How does a small helical protein grip a surface where oily side chains and exposed backbone lie beside charged groups? Covering nonpolar atoms releases water favorably, but any polar group buried along the way needs a new partner. This is the problem facing a 75-residue minibinder against [ribosomal protein bS18]-alanine N-acetyltransferase from Oscillospiraceae. None of these binders has been made or assayed; structures and binding effects alike are predictions.

Target sequence: MNKKITVIPMERRHIKEVAQLEALCFSKPWSEQGLLSELVNGTAHFFVAQNEGETIGYIGMHIVCDEAYIANLAVHPGHRKKGVGRTLLHMAQGFALGMGAKFLSLEVRQSNQPAISLYRSEGFKTAGRRKGFYTQPKEDALILTLLFD

Starting binder: MSLRNLSEEDKEKIREIFKEILKLLRKIDEINPDVASELSDILIEAFFKINSLEEAKELLEFFKETLEKVEKESQ

The two are predicted to dock like this:
């Protein structure tokens, strides 16, 4: 239960493992090339969670001016419900707050109750909905926002 | 928990310090992941609690000293 999780900035050396994690977690995973392009993006801030040298999750966000947006959050299926997602989310919240963001916002599939429950437990609240935002299948997105007051 | 009471100059200096601390954390992780894990926990909490440039500078020095220690131990 109390295994150590290290959260560090994502680097090129993590890209292959993160792409493998994407393939395990999503039907339309990001490619290695897509992940690499995010690492050179000046507004992108990506972090990996590691346990005993293994990458078991990652979170990516963009910060522009005083606005922060989560781009993706993924946790290895074999390591879910062990606090990995919460720890990654804490890193994103802390970093965004420290960089002067006024809020941290994201989109999530309306049907993704596990993710919605995590975000709500961390203080995110529904701020809106984007109709038909997702495809395959078509689905609305909830917009969840955490205000840094 | 917030930087809003600081001058814009101090806010920018703190942002640069956080970026440097993250570079140090990556270096420490390459040498000693257990120490890096402890430091990542400290950094996460510090993001929420730091509200002055002096506190950010003190944290940076702590990370620098820790890197020196782990480098010395690893040769």
């Amino acid at each position: 239960m109390n295994k150590k999780i290290t959260v560090i900035p994502m680097e090129r050396r993590h890209i292959k493992e993160v792409a493998q994690l994407e393939a395990l977690c999503f039907s339309k995973p990001w490619s290695e090339q897509g992940l690499l392009s995010e690492l050179v993006n000046g507004t992108a801030h990506f972090f990996v969670a590691q346990n005993e040298g293994e990458t078991i999750g990652y979170i990516g966000m963009h910060i522009v001016c005083d606005e922060a947006y989560i781009a993706n959050l993924a946790v290895h299926p074999g390591h879910r419900k062990k606090g990995v997602g919460r720890t990654l989310l804490h890193m994103a919240q802390g970093f965004a707050l420290g960089m002067g963001a006024k809020f941290l916002s994201l989109e999530v599939r309306q049907s993704n109750q596990p993710a919605i429950s995590l975000y709500r437990s961390e203080g995110f609240k529904t701020a809106g909905r984007r109709k038909g935002f997702y495809t395959q299948p078509k689905e609305d997105a909830l917009i969840l926002t955490l205000l840094f007051d | 928990m917030s930087l809003r009471n600081l001058s814009e100059e101090d806010k920018e200096k703190i942002r640069e310090i956080f970026k440097e601390i993250l570079k140090l954390l990556r270096k420490i992780d390459e040498i000693n992941p257990d120490v890096a894990s402890e430091l990542s926990d400290i950094l996460i909490e510090a993001f929420f609690k730091i509200n002055s440039l002096e506190e950010a500078k003190e944290l940076l020095e702590f990370f620098k000293e820790t890197l020196e220690k782990v480098e010395k131990e690893s040769q």

In the starting model, binder helix 1 runs past the target's I8, P9 and F95 and its charged E11 and R13. Helix 2 crosses target residues K4 to T6 and the helical stretch from H90 to L97. Each round alters the working design, meaning the best so far, and swaps carry forward only if they improve it.

## Round 1

What does P33Y, in binder helix 2, do?

Prediction: The variant is a far poorer predicted binder. Proline only grazes target T6, yet with tyrosine the binder has no reliable placement. Proline restricts backbone shape, but the contacts themselves do not explain the loss.

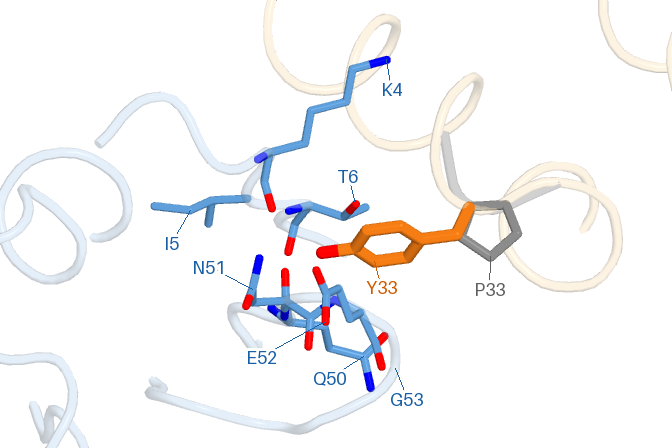
P33Y overlaid on the earlier pose near target T6, Q50 and E52, with the old side chain gray, the new one orange and target residues blue. Dashes in these pictures mark polar contacts in a single prediction; the discussion ignores those that don't recur across predictions.

## Round 2

What follows from pairing D29M in helix 1 with S37D in helix 2?

Prediction: The pair is expected to reduce affinity sharply. Binder D29 touches target I8 and forms a salt bridge with R13, while binder S37 hydrogen-bonds to the target's I5 backbone. No dependable complex emerges after the swaps. Methionine cannot keep the bridge and aspartate lacks serine's hydrogen-bond donor, so either could be responsible.

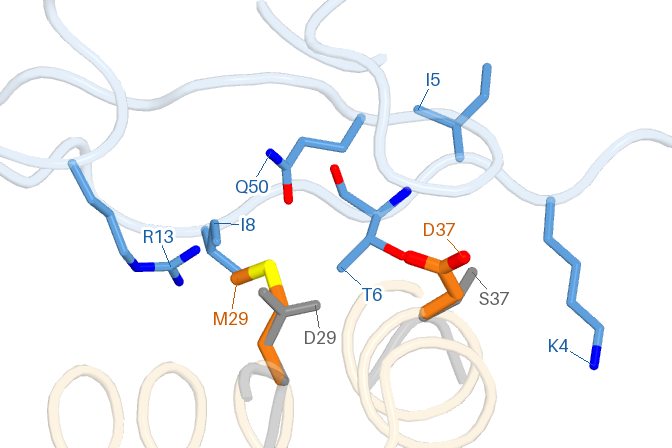
D29M and S37D overlaid on the earlier pose, near target I5, I8 and R13.

## Round 3

Does R4Q, in the binder's opening loop, matter?

Prediction: It makes a much poorer predicted binder. Arginine only brushes target D149, but with neutral glutamine the docking becomes uncertain. So faint a contact offers little explanation.

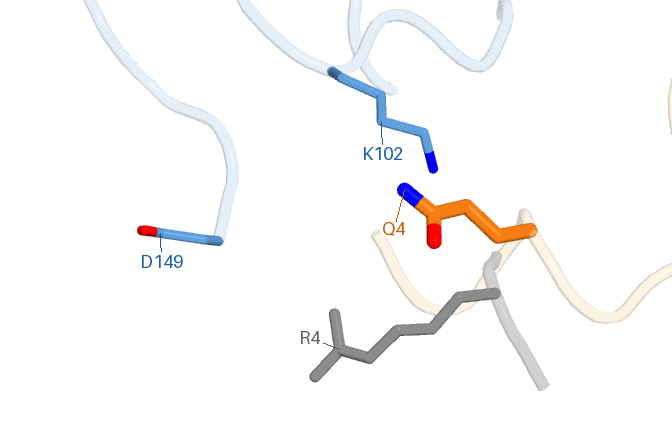
R4Q with target K102 and D149.

## Round 4

How does the binder fare with R4V and, in helix 2, F47D?

Prediction: These swaps are expected to reduce affinity greatly. Binder F47 rests against target M91, G94 and F95, and the variant finds no convincing fit. Placing a carboxylate on that nonpolar patch is plausibly costly, although R4V may contribute too.

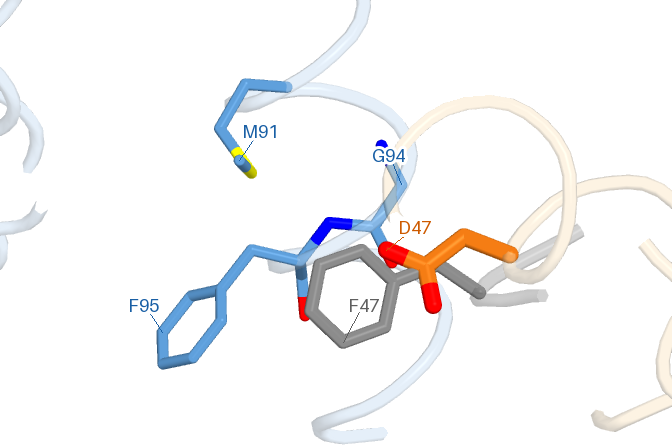
F47D with target M91, G94 and F95.

## Round 5

What if F18Y in helix 1 accompanies P33Y?

Prediction: This is a far better predicted binder, and it becomes the working design. Binder Y18 lies against target G98, as the phenylalanine does, while binder Y33 reaches target E52. Since P33Y alone does badly, F18Y makes the difference in this pairing, though it is never tried by itself. Glycine leaves room for a flat ring, but the contacts do not reveal what the added hydroxyl supplies.

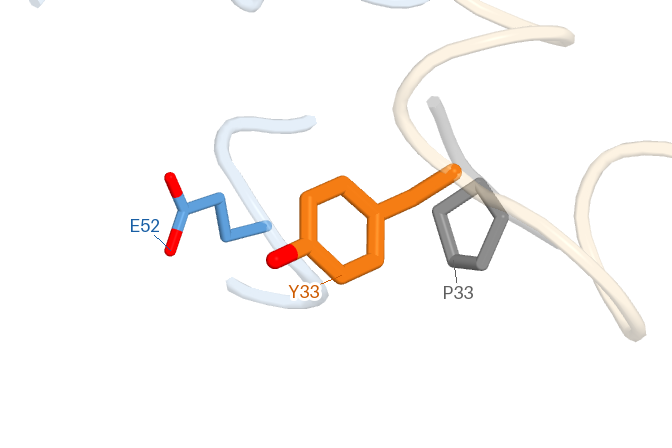
P33Y beside target E52.

## Round 6

Where do L22R in helix 1 and A36T in helix 2 lead?

Prediction: They yield a much poorer predicted binder. Binder L22 nestles among the target's P9, F47 and F95, whereas binder A36 only skims target T6. The variant cannot be placed with confidence. Burying arginine's charge among those rings is the likelier cause, though neither swap is isolated.

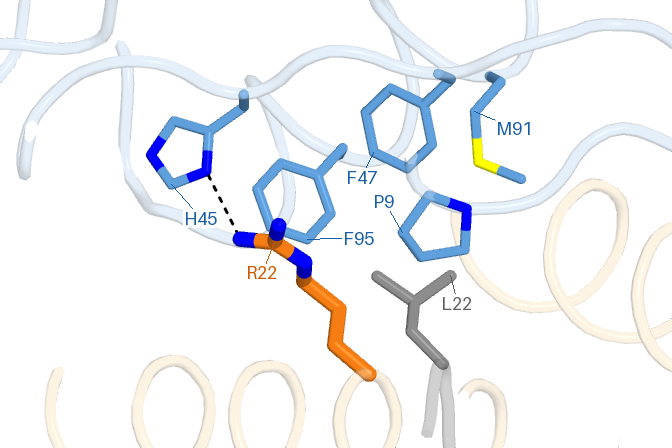
L22R with the target's P9, F47 and F95.

## Round 7

What comes of trimming two side chains with L3A and S40A?

Prediction: The trimming is expected to reduce affinity. In helix 2, S40 touches target T6 and hydrogen-bonds to the V7 backbone; alanine, lacking the hydroxyl, hardly reaches either. Binder position 3 loses its faint touch on target L97. The binder's M1 also leaves L97, and its S37 loses a backbone hydrogen bond with target T6. Lost hydrogen bonding is a reasonable explanation, but the loop may share the blame.

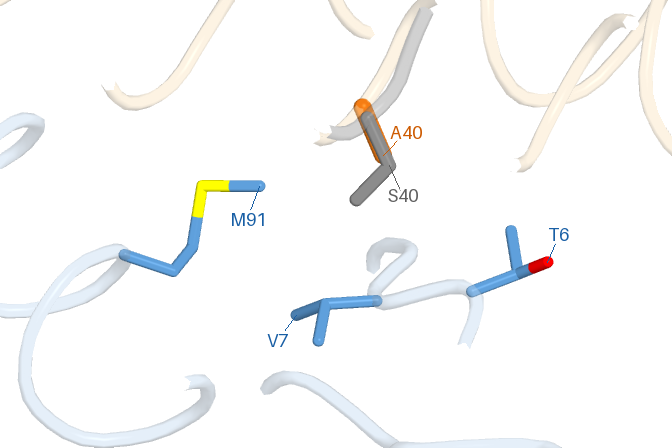
S40A with target T6, V7 and M91.

## Round 8

How does R4Q combine with Y33E?

Prediction: The result is a far poorer predicted binder. Binder Y33 leans on target E52, where a glutamate could be repelled, and no trustworthy arrangement remains. However, R4Q is damaging alone in round 3, so repulsion need not be the cause.

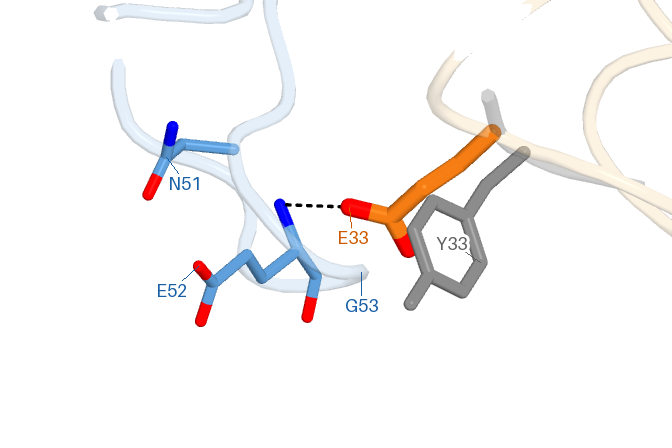
Y33E with target N51, E52 and G53.

## Round 9

What is the effect of E38L in helix 2?

Prediction: It is expected to enhance affinity, and it joins the working design. Although binder E38 pairs with target K4 at the start, by now neither glutamate nor leucine keeps a steady contact. Elsewhere, binder D29 gains contact with target T6, and binder E30 forms a salt bridge with target R13. The benefit may be indirect, perhaps through leucine's preference for helices.

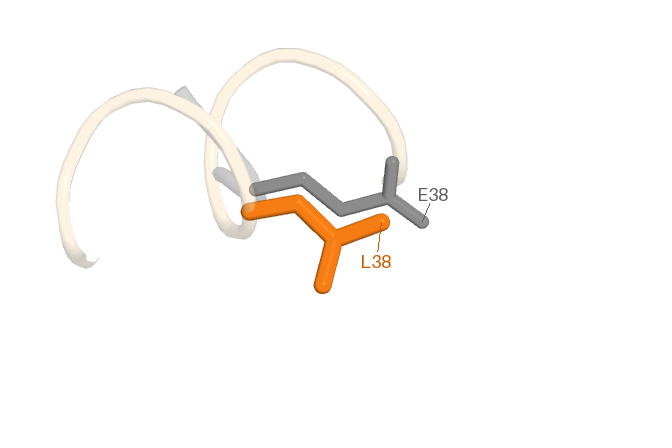
E38L, with no target residue close enough to draw.

## Round 10

What happens when Y33R and A36R bring arginines into helix 2?

Prediction: Together they are expected to reduce affinity steeply. Binder Y33 lies against target E52 and G53, and binder A36 against target T6; with the arginines, the binding geometry is unresolved. Crowding at position 36 could outweigh any attraction to E52, though the effects are not separated.

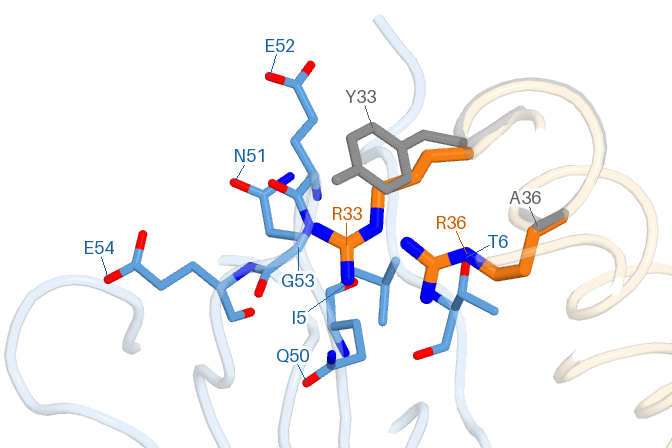
Y33R and A36R overlaid on the earlier pose, near target T6, E52 and G53.

## Round 11

Does adding a hydroxyl through F48Y, in helix 2, change anything?

Prediction: The tyrosine variant is a poorer predicted binder. Binder F48 covers target Q93, G94 and L97. Tyrosine keeps the G94 and L97 contacts and hydrogen-bonds to Q93, while, among other shifts, binder Y18 leaves target M99. The new bond may not repay the cost of taking water away from the hydroxyl.

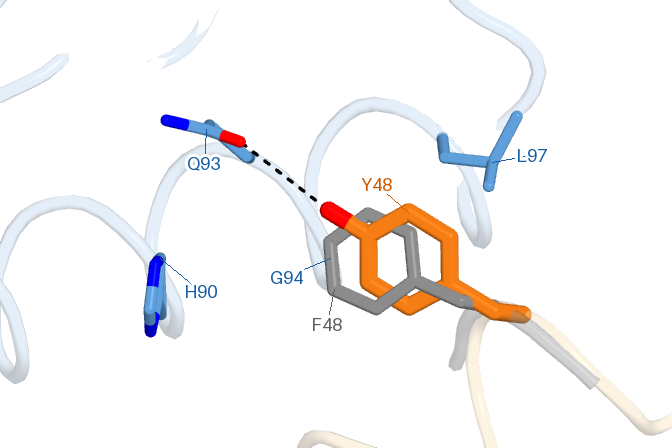
F48Y with target Q93, G94 and L97.

## Round 12

And what about F48L at the same position?

Prediction: This swap is also expected to reduce affinity. Leucine meets target H90, Q93 and G94 but misses L97, and target R13 trades binder E30 for D29. Taken with round 11, this suggests that a broad, wholly nonpolar ring best suits the surface around target G94.

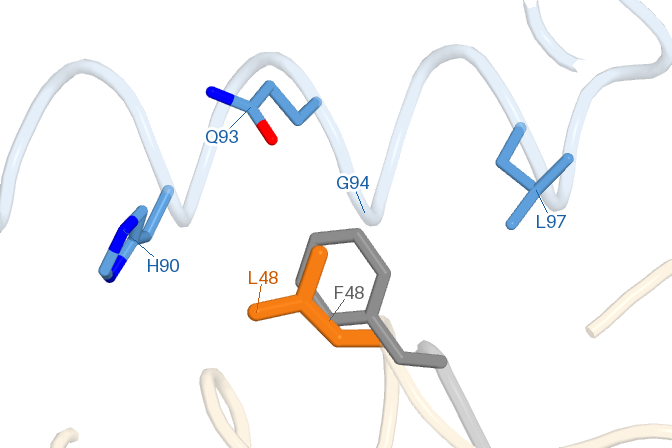
F48L with target H90, Q93, G94 and L97.

## Round 13

How do Y33P and I44V, both in helix 2, turn out?

Prediction: They give a much poorer predicted binder. Binder I44 sits against target H90 and M91, and binder Y33 against target E52 and G53; the variant has no credible docking. Valine may be too short, or the restored proline may alter the helix.

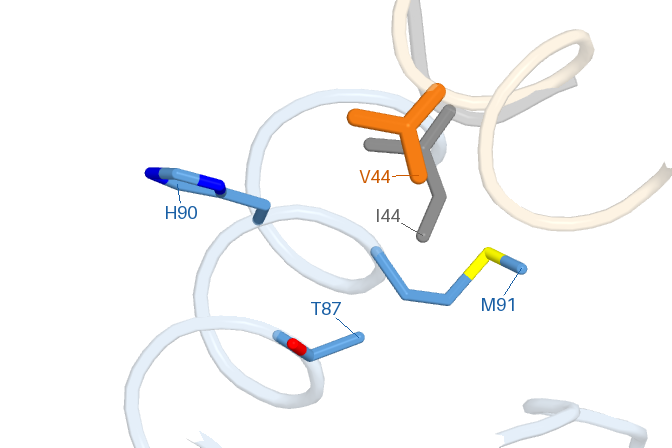
I44V overlaid on the earlier pose, near target T87, H90 and M91.

## Round 14

What do R26Q in helix 1 and L43G in helix 2 bring?

Prediction: The combination is expected to reduce affinity substantially. Binder R26 forms a salt bridge with target E11, while binder L43 scarcely meets target M91. Afterward, the binder's position is uncertain. Glutamine removes the charge and glycine tends to destabilize helices, so either may matter.

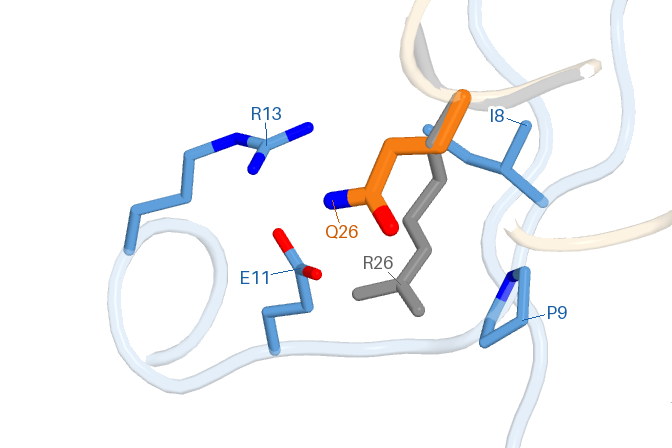
R26Q overlaid on the earlier pose, near target I8, P9, E11 and R13.

## Round 15

How does the design respond to K19M and R26L in helix 1?

Prediction: It becomes a better predicted binder, and both swaps enter the working design. Binder K19 only grazes target M99, whereas methionine settles against target F95. Binder L26 gives up the salt bridge but contacts target I8, P9 and E11, and binder D29 regains its bridge to target R13. Wider nonpolar contact probably helps, though neither swap can claim the credit alone. The bridge to E11 is evidently dispensable here.

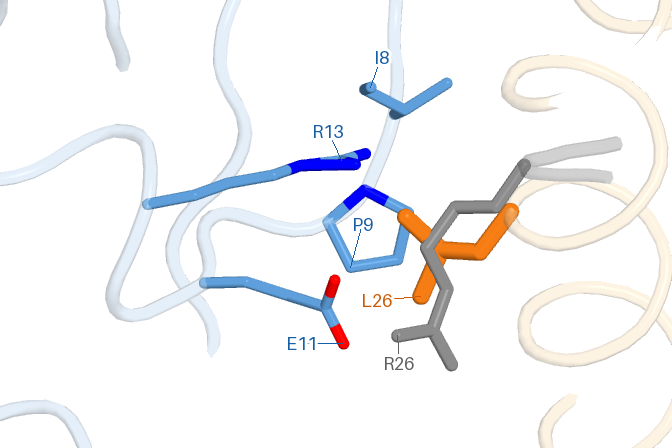
R26L with target I8, P9, E11 and R13.

## Round 16

Does exchanging isomers through L25I and I44L make a difference?

Prediction: The exchange is expected to reduce affinity markedly. Binder position 25 still touches target I8, and position 44 still meets target H90 and M91, while binder S40 loses its packing against target V7. Side-chain branching may affect the fit, but the contacts hardly explain so large a drop.

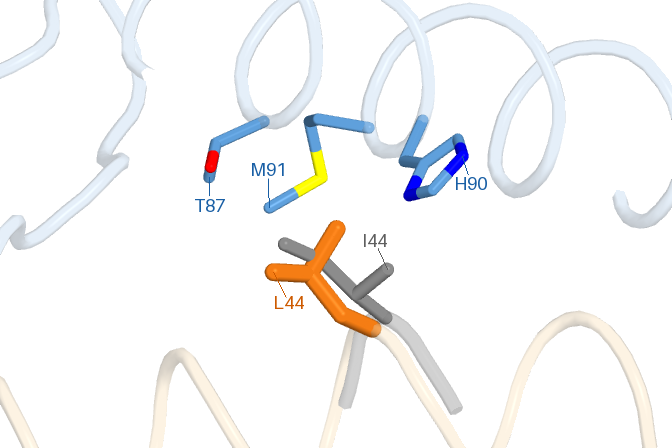
I44L with target T87, H90 and M91.

## Round 17

What results from introducing serines with R4S and Y33S?

Prediction: Expected affinity is about the same, so the working design stays. Binder position 4 loses its faint contact with target D149, and position 33 leaves target E52 to brush T6. Binder S37 gains contact with target K4 and T6, while binder E30 loses its bridge to target R13. Neither the binder's R4 nor its Y33 appears essential at this stage.

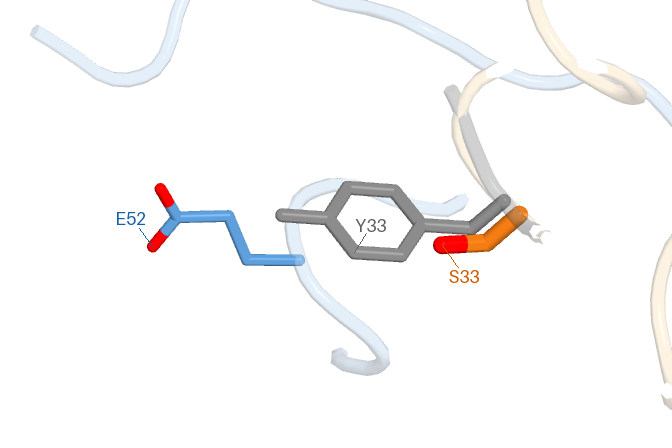
Y33S beside target E52.

## Round 18

What does a larger side chain do in L22F?

Prediction: It produces a far poorer predicted binder. Phenylalanine keeps leucine's contacts with the target's P9, F47 and F95 and adds M91. However, binder D29 leaves target I8, and binder D29 and E30 both lose their bridges to target R13. The bulkier ring may prop helix 1 away from the surface.

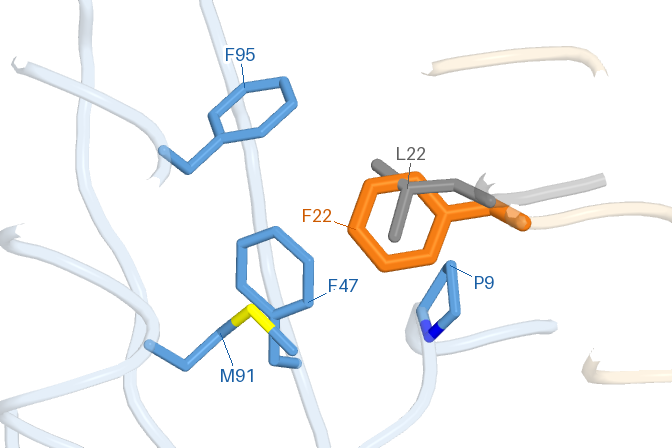
L22F with the target's P9, F47, M91 and F95.

## What the target asks of a binder

The best design comes from round 15 and carries F18Y, K19M, R26L, P33Y and E38L. It is a far better predicted binder than the start, with a confidently modelled interface.

Final sequence: MSLRNLSEEDKEKIREIYMEILKLLLKIDEINYDVASLLSDILIEAFFKINSLEEAKELLEFFKETLEKVEKESQ

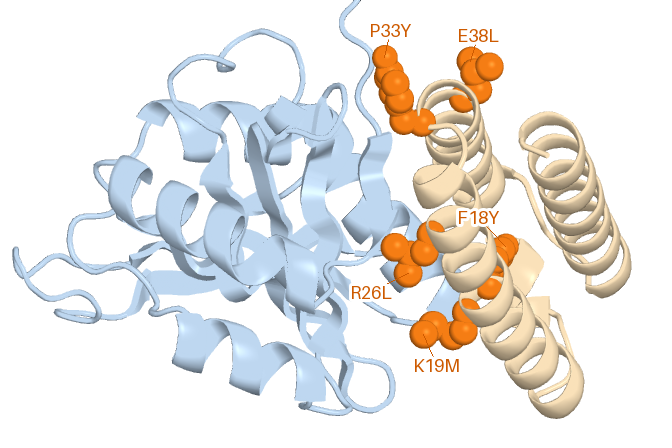
The final complex, with the target pale blue, the binder pale orange and side chains that differ from the start shown as orange spheres.

The predictions favor a closely fitted nonpolar center. On binder helix 1, that means Y18 over target G98, M19 against target F95, L22 among the target's P9, F47 and F95, and L25 and L26 beside target I8. On helix 2, it means I44 against target H90 and M91, with phenylalanines at 47 and 48 around target G94.

At the edge, the favored design keeps binder S37 and S40 hydrogen-bonded to the target's I5 and V7 backbone, and binder D29 and E30 paired with target R13. Binder positions 4 and 33 respond inconsistently and must be judged in context.

The predictions argue against extra bulk at binder position 22 and against tyrosine or leucine at 48. With less certainty, because those swaps come in pairs, they also discourage charges at 22 or 47, altered shapes at 25 or 44, and removal of the edge serines.